Designing a minibinder for a Microbacterium transcriptional regulator

The binder covers a mostly helical surface on the anaerobic benzoate catabolism transcriptional regulator from Microbacterium, where nonpolar side chains lie among charged ones.

The target sequence is: MVDTERSSALAHVIKTFRTEHVKMSRKELAKRSGVNESTIQKIEDGRSPNPGIFTIAAIAVELGLDVTDLLRRRTGPLRPQSLPRPAAPKSADDS

The starting binder, 72 residues long, is: SPLIERKISKILKEIEKYIEKAKSPKVRNFIIEQRNKVIEAIESGEFSPEEILLIAANKLGRTRKFIKEEQQ

Computed backbone of the complex, before any changes:
Amino acid sequence: MVDTERSSALAHVIKTFRTEHVKMSRKELAKRSGVNESTIQKIEDGRSPNPGIFTIAAIAVELGLDVTDLLRRRTGPLRPQSLPRPAAPKSADDS
Amino acid sequence: SPLIERKISKILKEIEKYIEKAKSPKVRNFIIEQRNKVIEAIESGEFSPEEILLIAANKLGRTRKFIKEEQQ
């Protein structure tokens, strides 16, 4: 799967925050987020190659994860290597 | 992807409805902050459309959780 590395990085952050930062069981996270415990387990184990965006968002809310900060702290070579960025916002004189 | 962009727009519209219906300045200001963070992410050019969708969904979820906690 082309997104395996992204899935593994996300899985690690979610599991680490749940177990080390918040110290919350999977069962409690499932209860709070409304996401099935089995789904959370698959995500954390890296066995969910394309988890739903709303599923990830719901988990992040309950863990206190700011996904913008998460994405920025991983600003290195996680961007597609061969593709230009989508059109960056240009300055007012440039757009 | 037009589908992802429509989902982002739908989320922003939903956050804006929460701003309109907010019962207090504290709640309204929090929700405005969430909307502004989505807009800033879009304007920064740092994120793919899928990443923007994730950010927007997260800010909608934070909005709903805050409202539930503040307005019972």

The binder lies against this surface mainly through its third helix and the loop before it. All structures and changes in binding described here come from computation, and none has been measured. Each mutant is made from the baseline, the best design so far, and compared with it. Its edits, always in the binder, carry forward only if it becomes the new baseline.

1. The mutant with K37R and E46L is predicted to bind about as well as the starting design, which remains the baseline. Binder loop residue E46 forms a salt bridge with target R72, whereas leucine only grazes that arginine. In the second helix, K37 has no lasting contact, and its replacement comes near the like-charged target K90. The binder moves and appears able to do without the bridge.

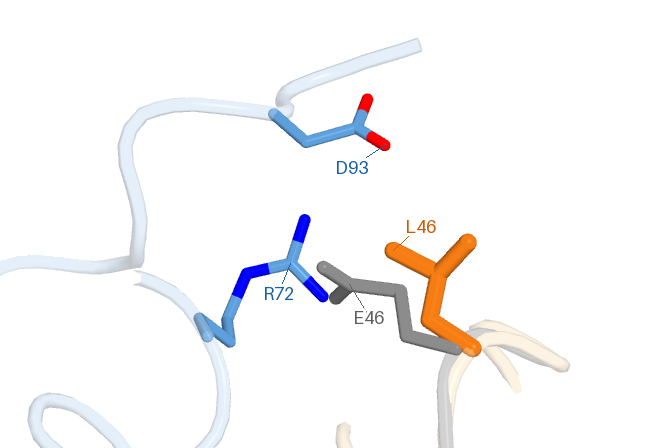
E46L with target R72 and D93, showing the old side chain in gray, the new one in orange and the target's residues in blue. In every panel, a dashed line is a polar contact in that particular model; a bond that most other predictions lack is treated as absent in the text.

2. With P49V and R62D, both in the third helix, the binder is predicted to bind much worse. No reliable placement is found for it. Binder P49 has no regular partner in the baseline, while R62 lightly touches target V61 and D66. An aspartate there could repel D66, although the valine may also be responsible.

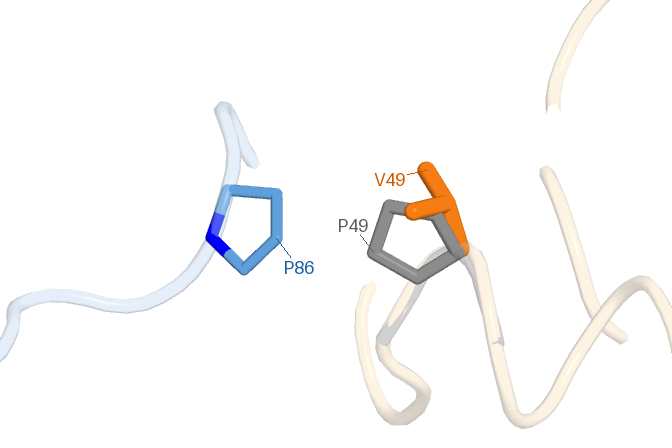
P49V with target P86.

3. P49S and E69K together leave predicted binding essentially unchanged, so the baseline stands. Neither third-helix position engages the target before or after the edits. Proline is evidently dispensable at binder position 49, which shifts suspicion for the previous result toward R62D without clearing the valine.

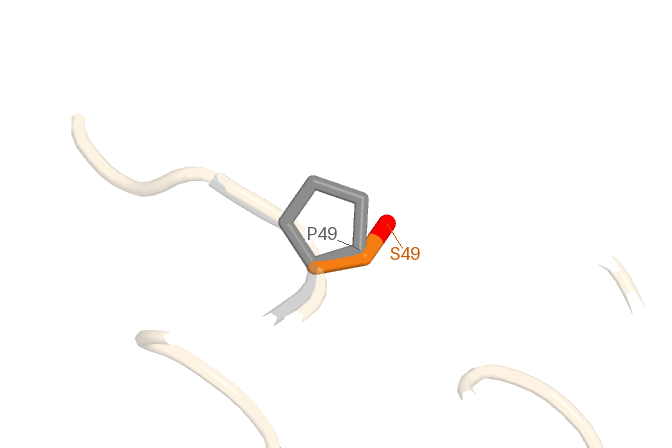
P49S, with no target residue near enough to be drawn.

4. The mutant carrying L54I and N58A is predicted to bind worse. Binder L54, in the third helix, nestles among target I53, I56, A57 and V67. Isoleucine keeps only I53 and I56 as the binder moves. A turn along, alanine retains the contact that N58 makes with target V67 and adds target A57. Isoleucine branches nearer the backbone than leucine and may fill the site less well, but the two edits cannot be separated.

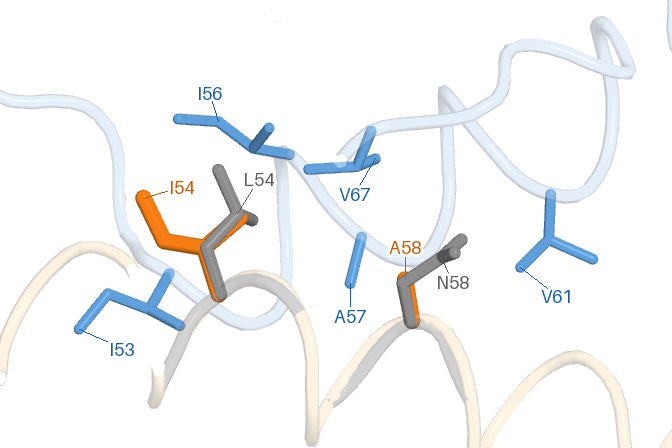
L54I and N58A with target I53, I56, A57, V61 and V67.

5. Combining E43I with E51I gives a mutant predicted to bind much worse. Its position on the target becomes uncertain. In the baseline, binder E51 rests against target L71 from the third helix, while E43 in the second helix has no stable partner. Both edits trade a charged, helix-friendly residue for a nonpolar, beta-branched one, so the cost might lie in the binder's fold or at the interface.

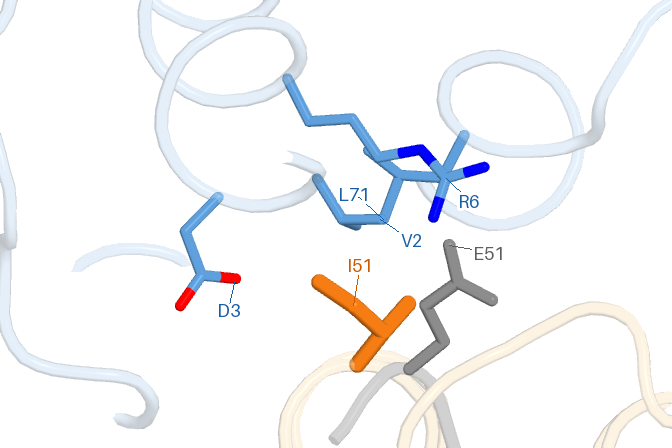
E51I with target V2, D3, R6 and L71.

6. The mutant with E43F and L53V is also predicted to bind much worse. The contacts offer little explanation: binder position 43 still has no partner, and valine touches target I53 just as binder L53 does. The shorter side chain may cover it less fully. However, this mutant and the previous one both make position 43 nonpolar, which could equally be the cause.

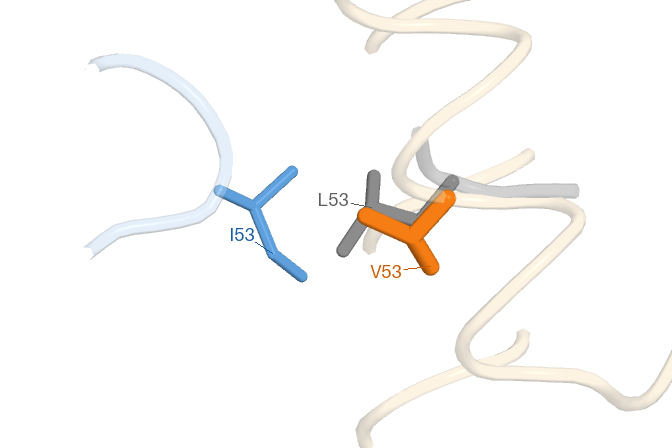
L53V with target I53.

7. L53M and L54M make no appreciable difference to predicted binding, and the leucines stay. With the binder somewhat repositioned, M53 keeps target I53 and adds target F54. Binder M54 holds target I53, I56 and V67 but loses A57. Methionine is flexible and close to leucine in volume, which probably lets it adapt to this nonpolar patch.

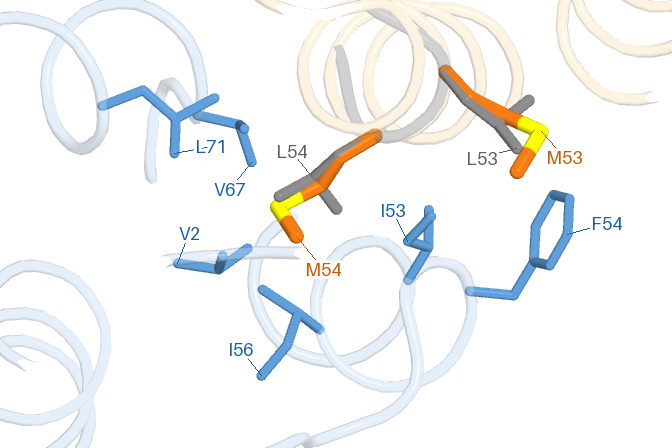
L53M and L54M with target I53, F54, I56, V67 and L71.

8. Given L54F and K65R, the binder is predicted to bind much worse. It has no dependable position from which to read new contacts. Binder K65, farther along the third helix, normally touches target V61 and pairs with target E62, and arginine preserves its charge. The likelier problem is a rigid ring crowding the site that holds binder L54, though neither edit is tested alone.

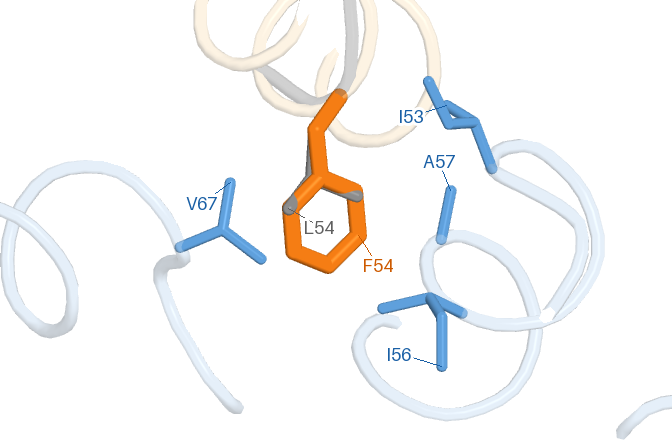
L54F with target I53, I56, A57 and V67.

9. The mutant with Q34R and E51D is predicted to bind better. Binder position 34, in the second helix, stays clear of the target. Aspartate at 51 keeps the glutamate's contact with target L71 and adds salt bridges to target R6 and R74. The binder resettles, and its E46 now also lies against target R72. The shorter acid may place its charge better, although Q34R could help indirectly. This mutant becomes the baseline.

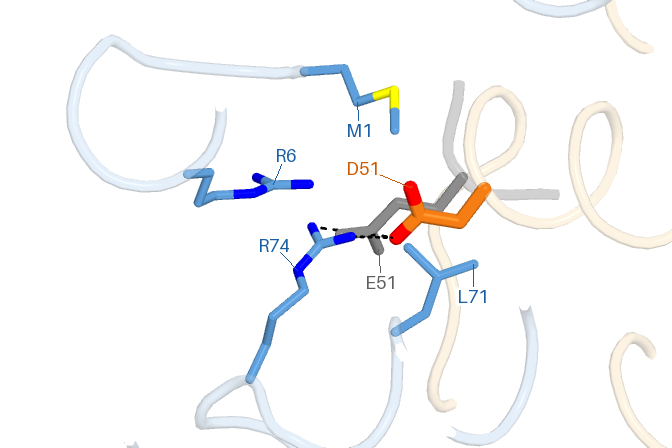
E51D with target M1, R6, L71 and R74.

10. Adding K7Q and K59Q yields a mutant predicted to bind better than that baseline. In the first helix, Q7 brushes target F54, where K7 has no regular contact. In the third, Q59 replaces the lysine's salt bridge to target D66 with a hydrogen bond. As the binder moves, its K37 takes up a bridge to D66 and its N58 hydrogen-bonds to the backbone of target L65 and V67, while its D51 loses target R74. The gain may come from this rearrangement as a whole. Both edits enter the baseline.

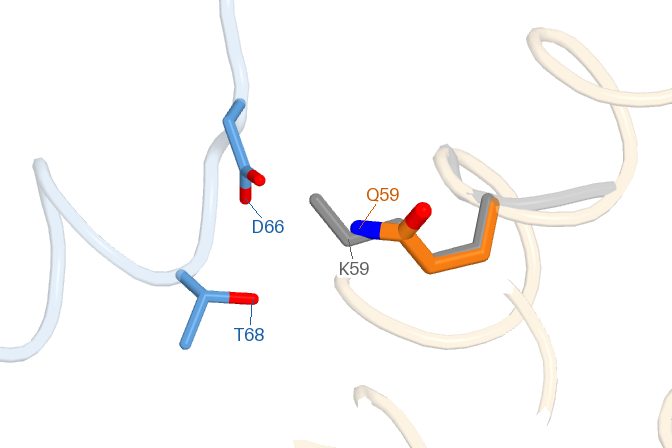
K59Q with target D66 and T68.

11. Predicted binding holds level with P2I and I52T, so neither is kept. Binder position 2 begins the first helix and position 52 lies in the third, and neither has a lasting contact in either design, despite some movement of the binder. Position 52 sits between interface residues but seems to point away from the target.

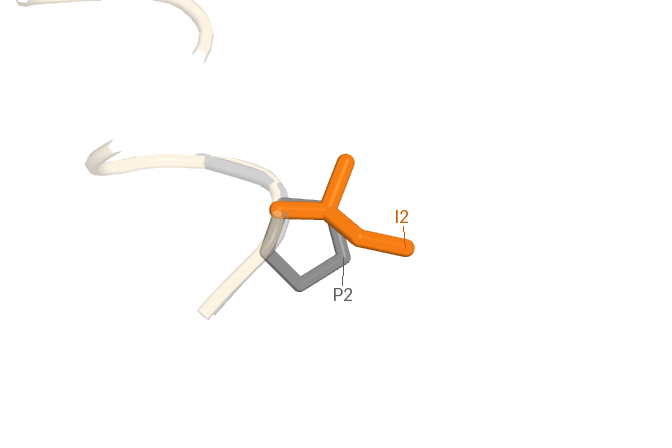
P2I, with no target residue within drawing range.

12. The mutant with R64K and Q71E is predicted to bind much as the baseline does and is set aside. Both positions lie late in the binder's third helix, without target partners before or after. Exchanging one base for another and adding an acid appear to matter little there.

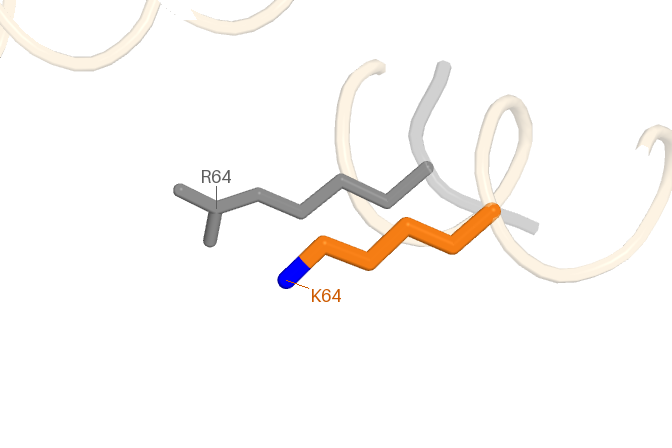
R64K, with no target residue close enough to show.

13. I39T with E46L brings no clear change in predicted binding, and the baseline remains. Binder position 39, in the second helix, stays off the target. Leucine at 46 gives up the glutamate's salt bridge and close contact with target R72 and just skims target T75. After a shift, binder Q59 gains a hydrogen bond to target T68, while binder L54 and K65 lose close contact with target V67 and E62, respectively. Again the R72 bridge seems optional.

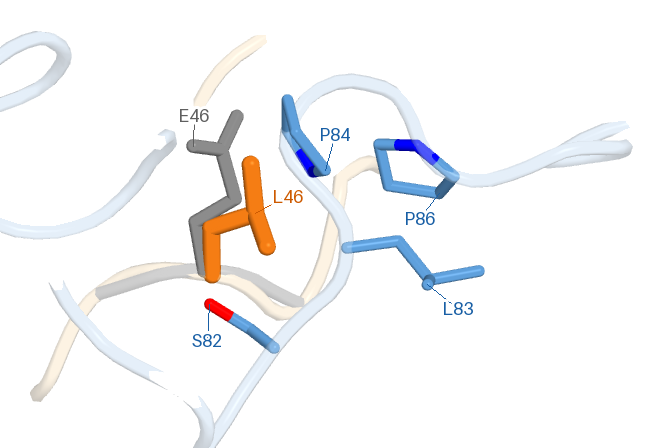
E46L with target S82, L83, P84 and P86.

14. With I39L and I52V, the binder is predicted to bind neither better nor worse, so the baseline is retained. It sits a little differently, but neither position has a consistent target contact in either design. Both have now accepted threonine as well as another aliphatic residue, suggesting loose requirements.

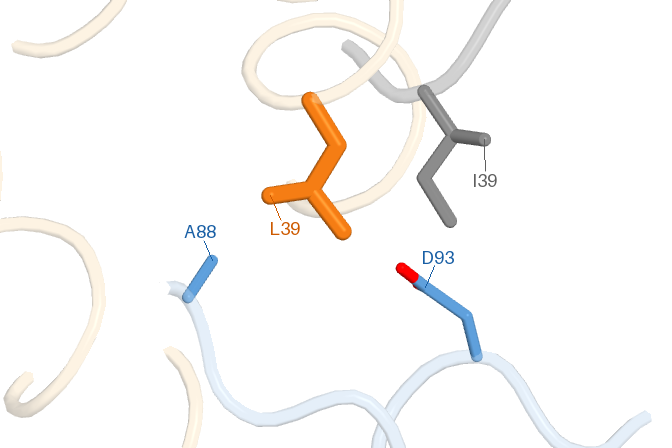
I39L with target A88 and D93.

15. L12V and I55K produce a mutant predicted to bind much worse. Binder position 12, in the first helix, meets no target residue either way. Binder I55, in the third, covers target V67, T68 and L71. Lysine keeps the latter two and hydrogen-bonds to the T68 backbone, but loses V67. The binder is displaced, its E46 parting from target R72 and its K65 loosening against target E62. Burying a charge on this nonpolar patch is a plausible cause, although L12V may also disturb the binder's core.

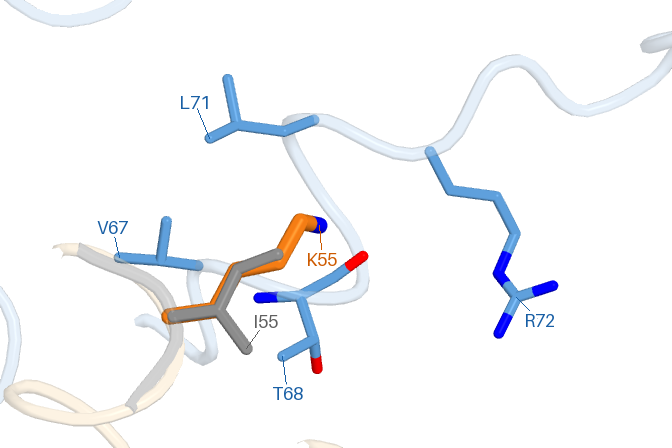
I55K with target V67, T68, L71 and R72.

16. The mutant with E46R and I52R is predicted to bind on a par with the baseline and is not kept. Binder position 52 still has no partner. At 46, the salt bridge to target R72 gives way to two positive charges side by side. Possibly in compensation, binder E40 pairs with R72, binder K37 pairs with target D69, and binder Q59 hydrogen-bonds to target T68. Binder L54 loses target V67.

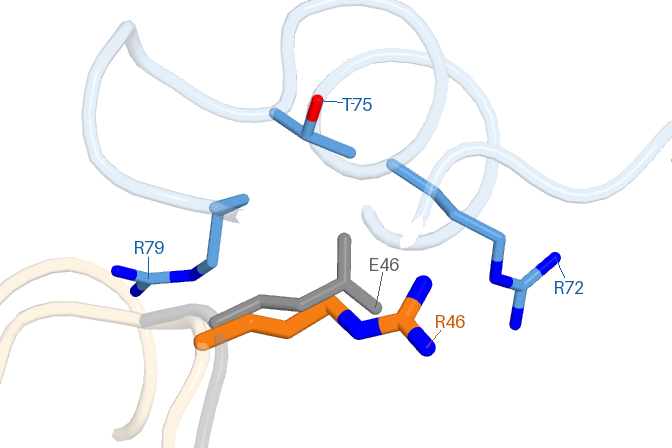
E46R with target R72, T75 and R79.

17. Predicted binding is much worse with S1H and L54Y. The binder cannot be placed with confidence. Its S1 is at the tip of the chain with no regular contact, whereas its L54 sits among target I53, I56, A57 and V67. Both mutants with an aromatic ring at 54 fare this way, despite different accompanying edits, which suggests that the site cannot accommodate one.

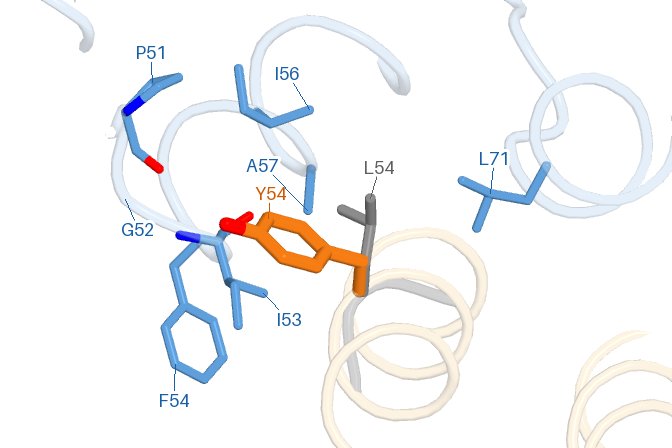
L54Y with target I53, F54, I56, A57 and L71.

18. K37N and N58V leave predicted binding about where it is, and the baseline stands. Binder N37 hydrogen-bonds to target T68 in place of the lysine's bridge to D66. Binder V58 gives up the asparagine's backbone hydrogen bonds, keeps target V67 and gains target A57. In the altered arrangement, binder L54 and I55 lose target V67, and Q59 loses its bond to D66. The new contacts may offset these losses, so the earlier polar network does not seem essential.

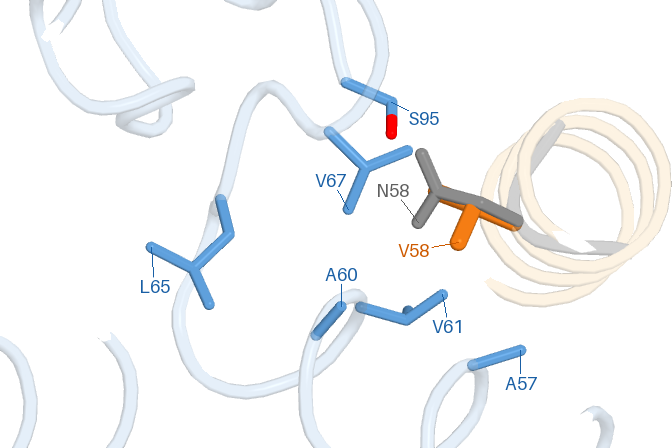
N58V with target A57, A60, V61, L65 and V67.

The best design overall is mutant 10, which carries K7Q, Q34R, E51D and K59Q. It is predicted to bind much better than the starting design, with a confidently modelled interface.

Its sequence is: SPLIERQISKILKEIEKYIEKAKSPKVRNFIIERRNKVIEAIESGEFSPEDILLIAANQLGRTRKFIKEEQQ

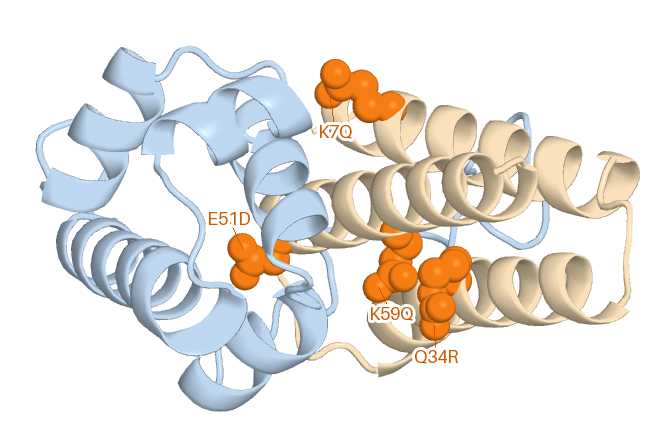
The whole final complex, with the target in pale blue, the binder in pale orange and the side chains that differ from the start as orange spheres.

On this target, the predictions favor an aliphatic center on the binder's third helix. Binder L54 fits among target I53, I56, A57 and V67, and binder I55 covers target V67, T68 and L71. Beside them, binder L53 and A57 meet target F54, and binder F47 lies against target L71 and R72. Leucine or methionine suits positions 53 and 54, and position 55 appears to need a nonpolar side chain.

Around that center, the predictions favor a short acid at binder position 51 facing target R6, glutamine at 59 with K37 and R62 around target D66, and K65 opposite target E62. Binder N58 reaches the target's backbone, though valine is tolerated alongside K37N. Position 46 is permissive, as are the noncontacting positions 39 and 52.

Because the edits come in pairs, the cautions are inferences. The strongest is against aromatic rings at binder position 54. The predictions also discourage lysine at 55, beta-branched residues at 51, 53 and 54, an acid at 62, and nonpolar replacements for E43.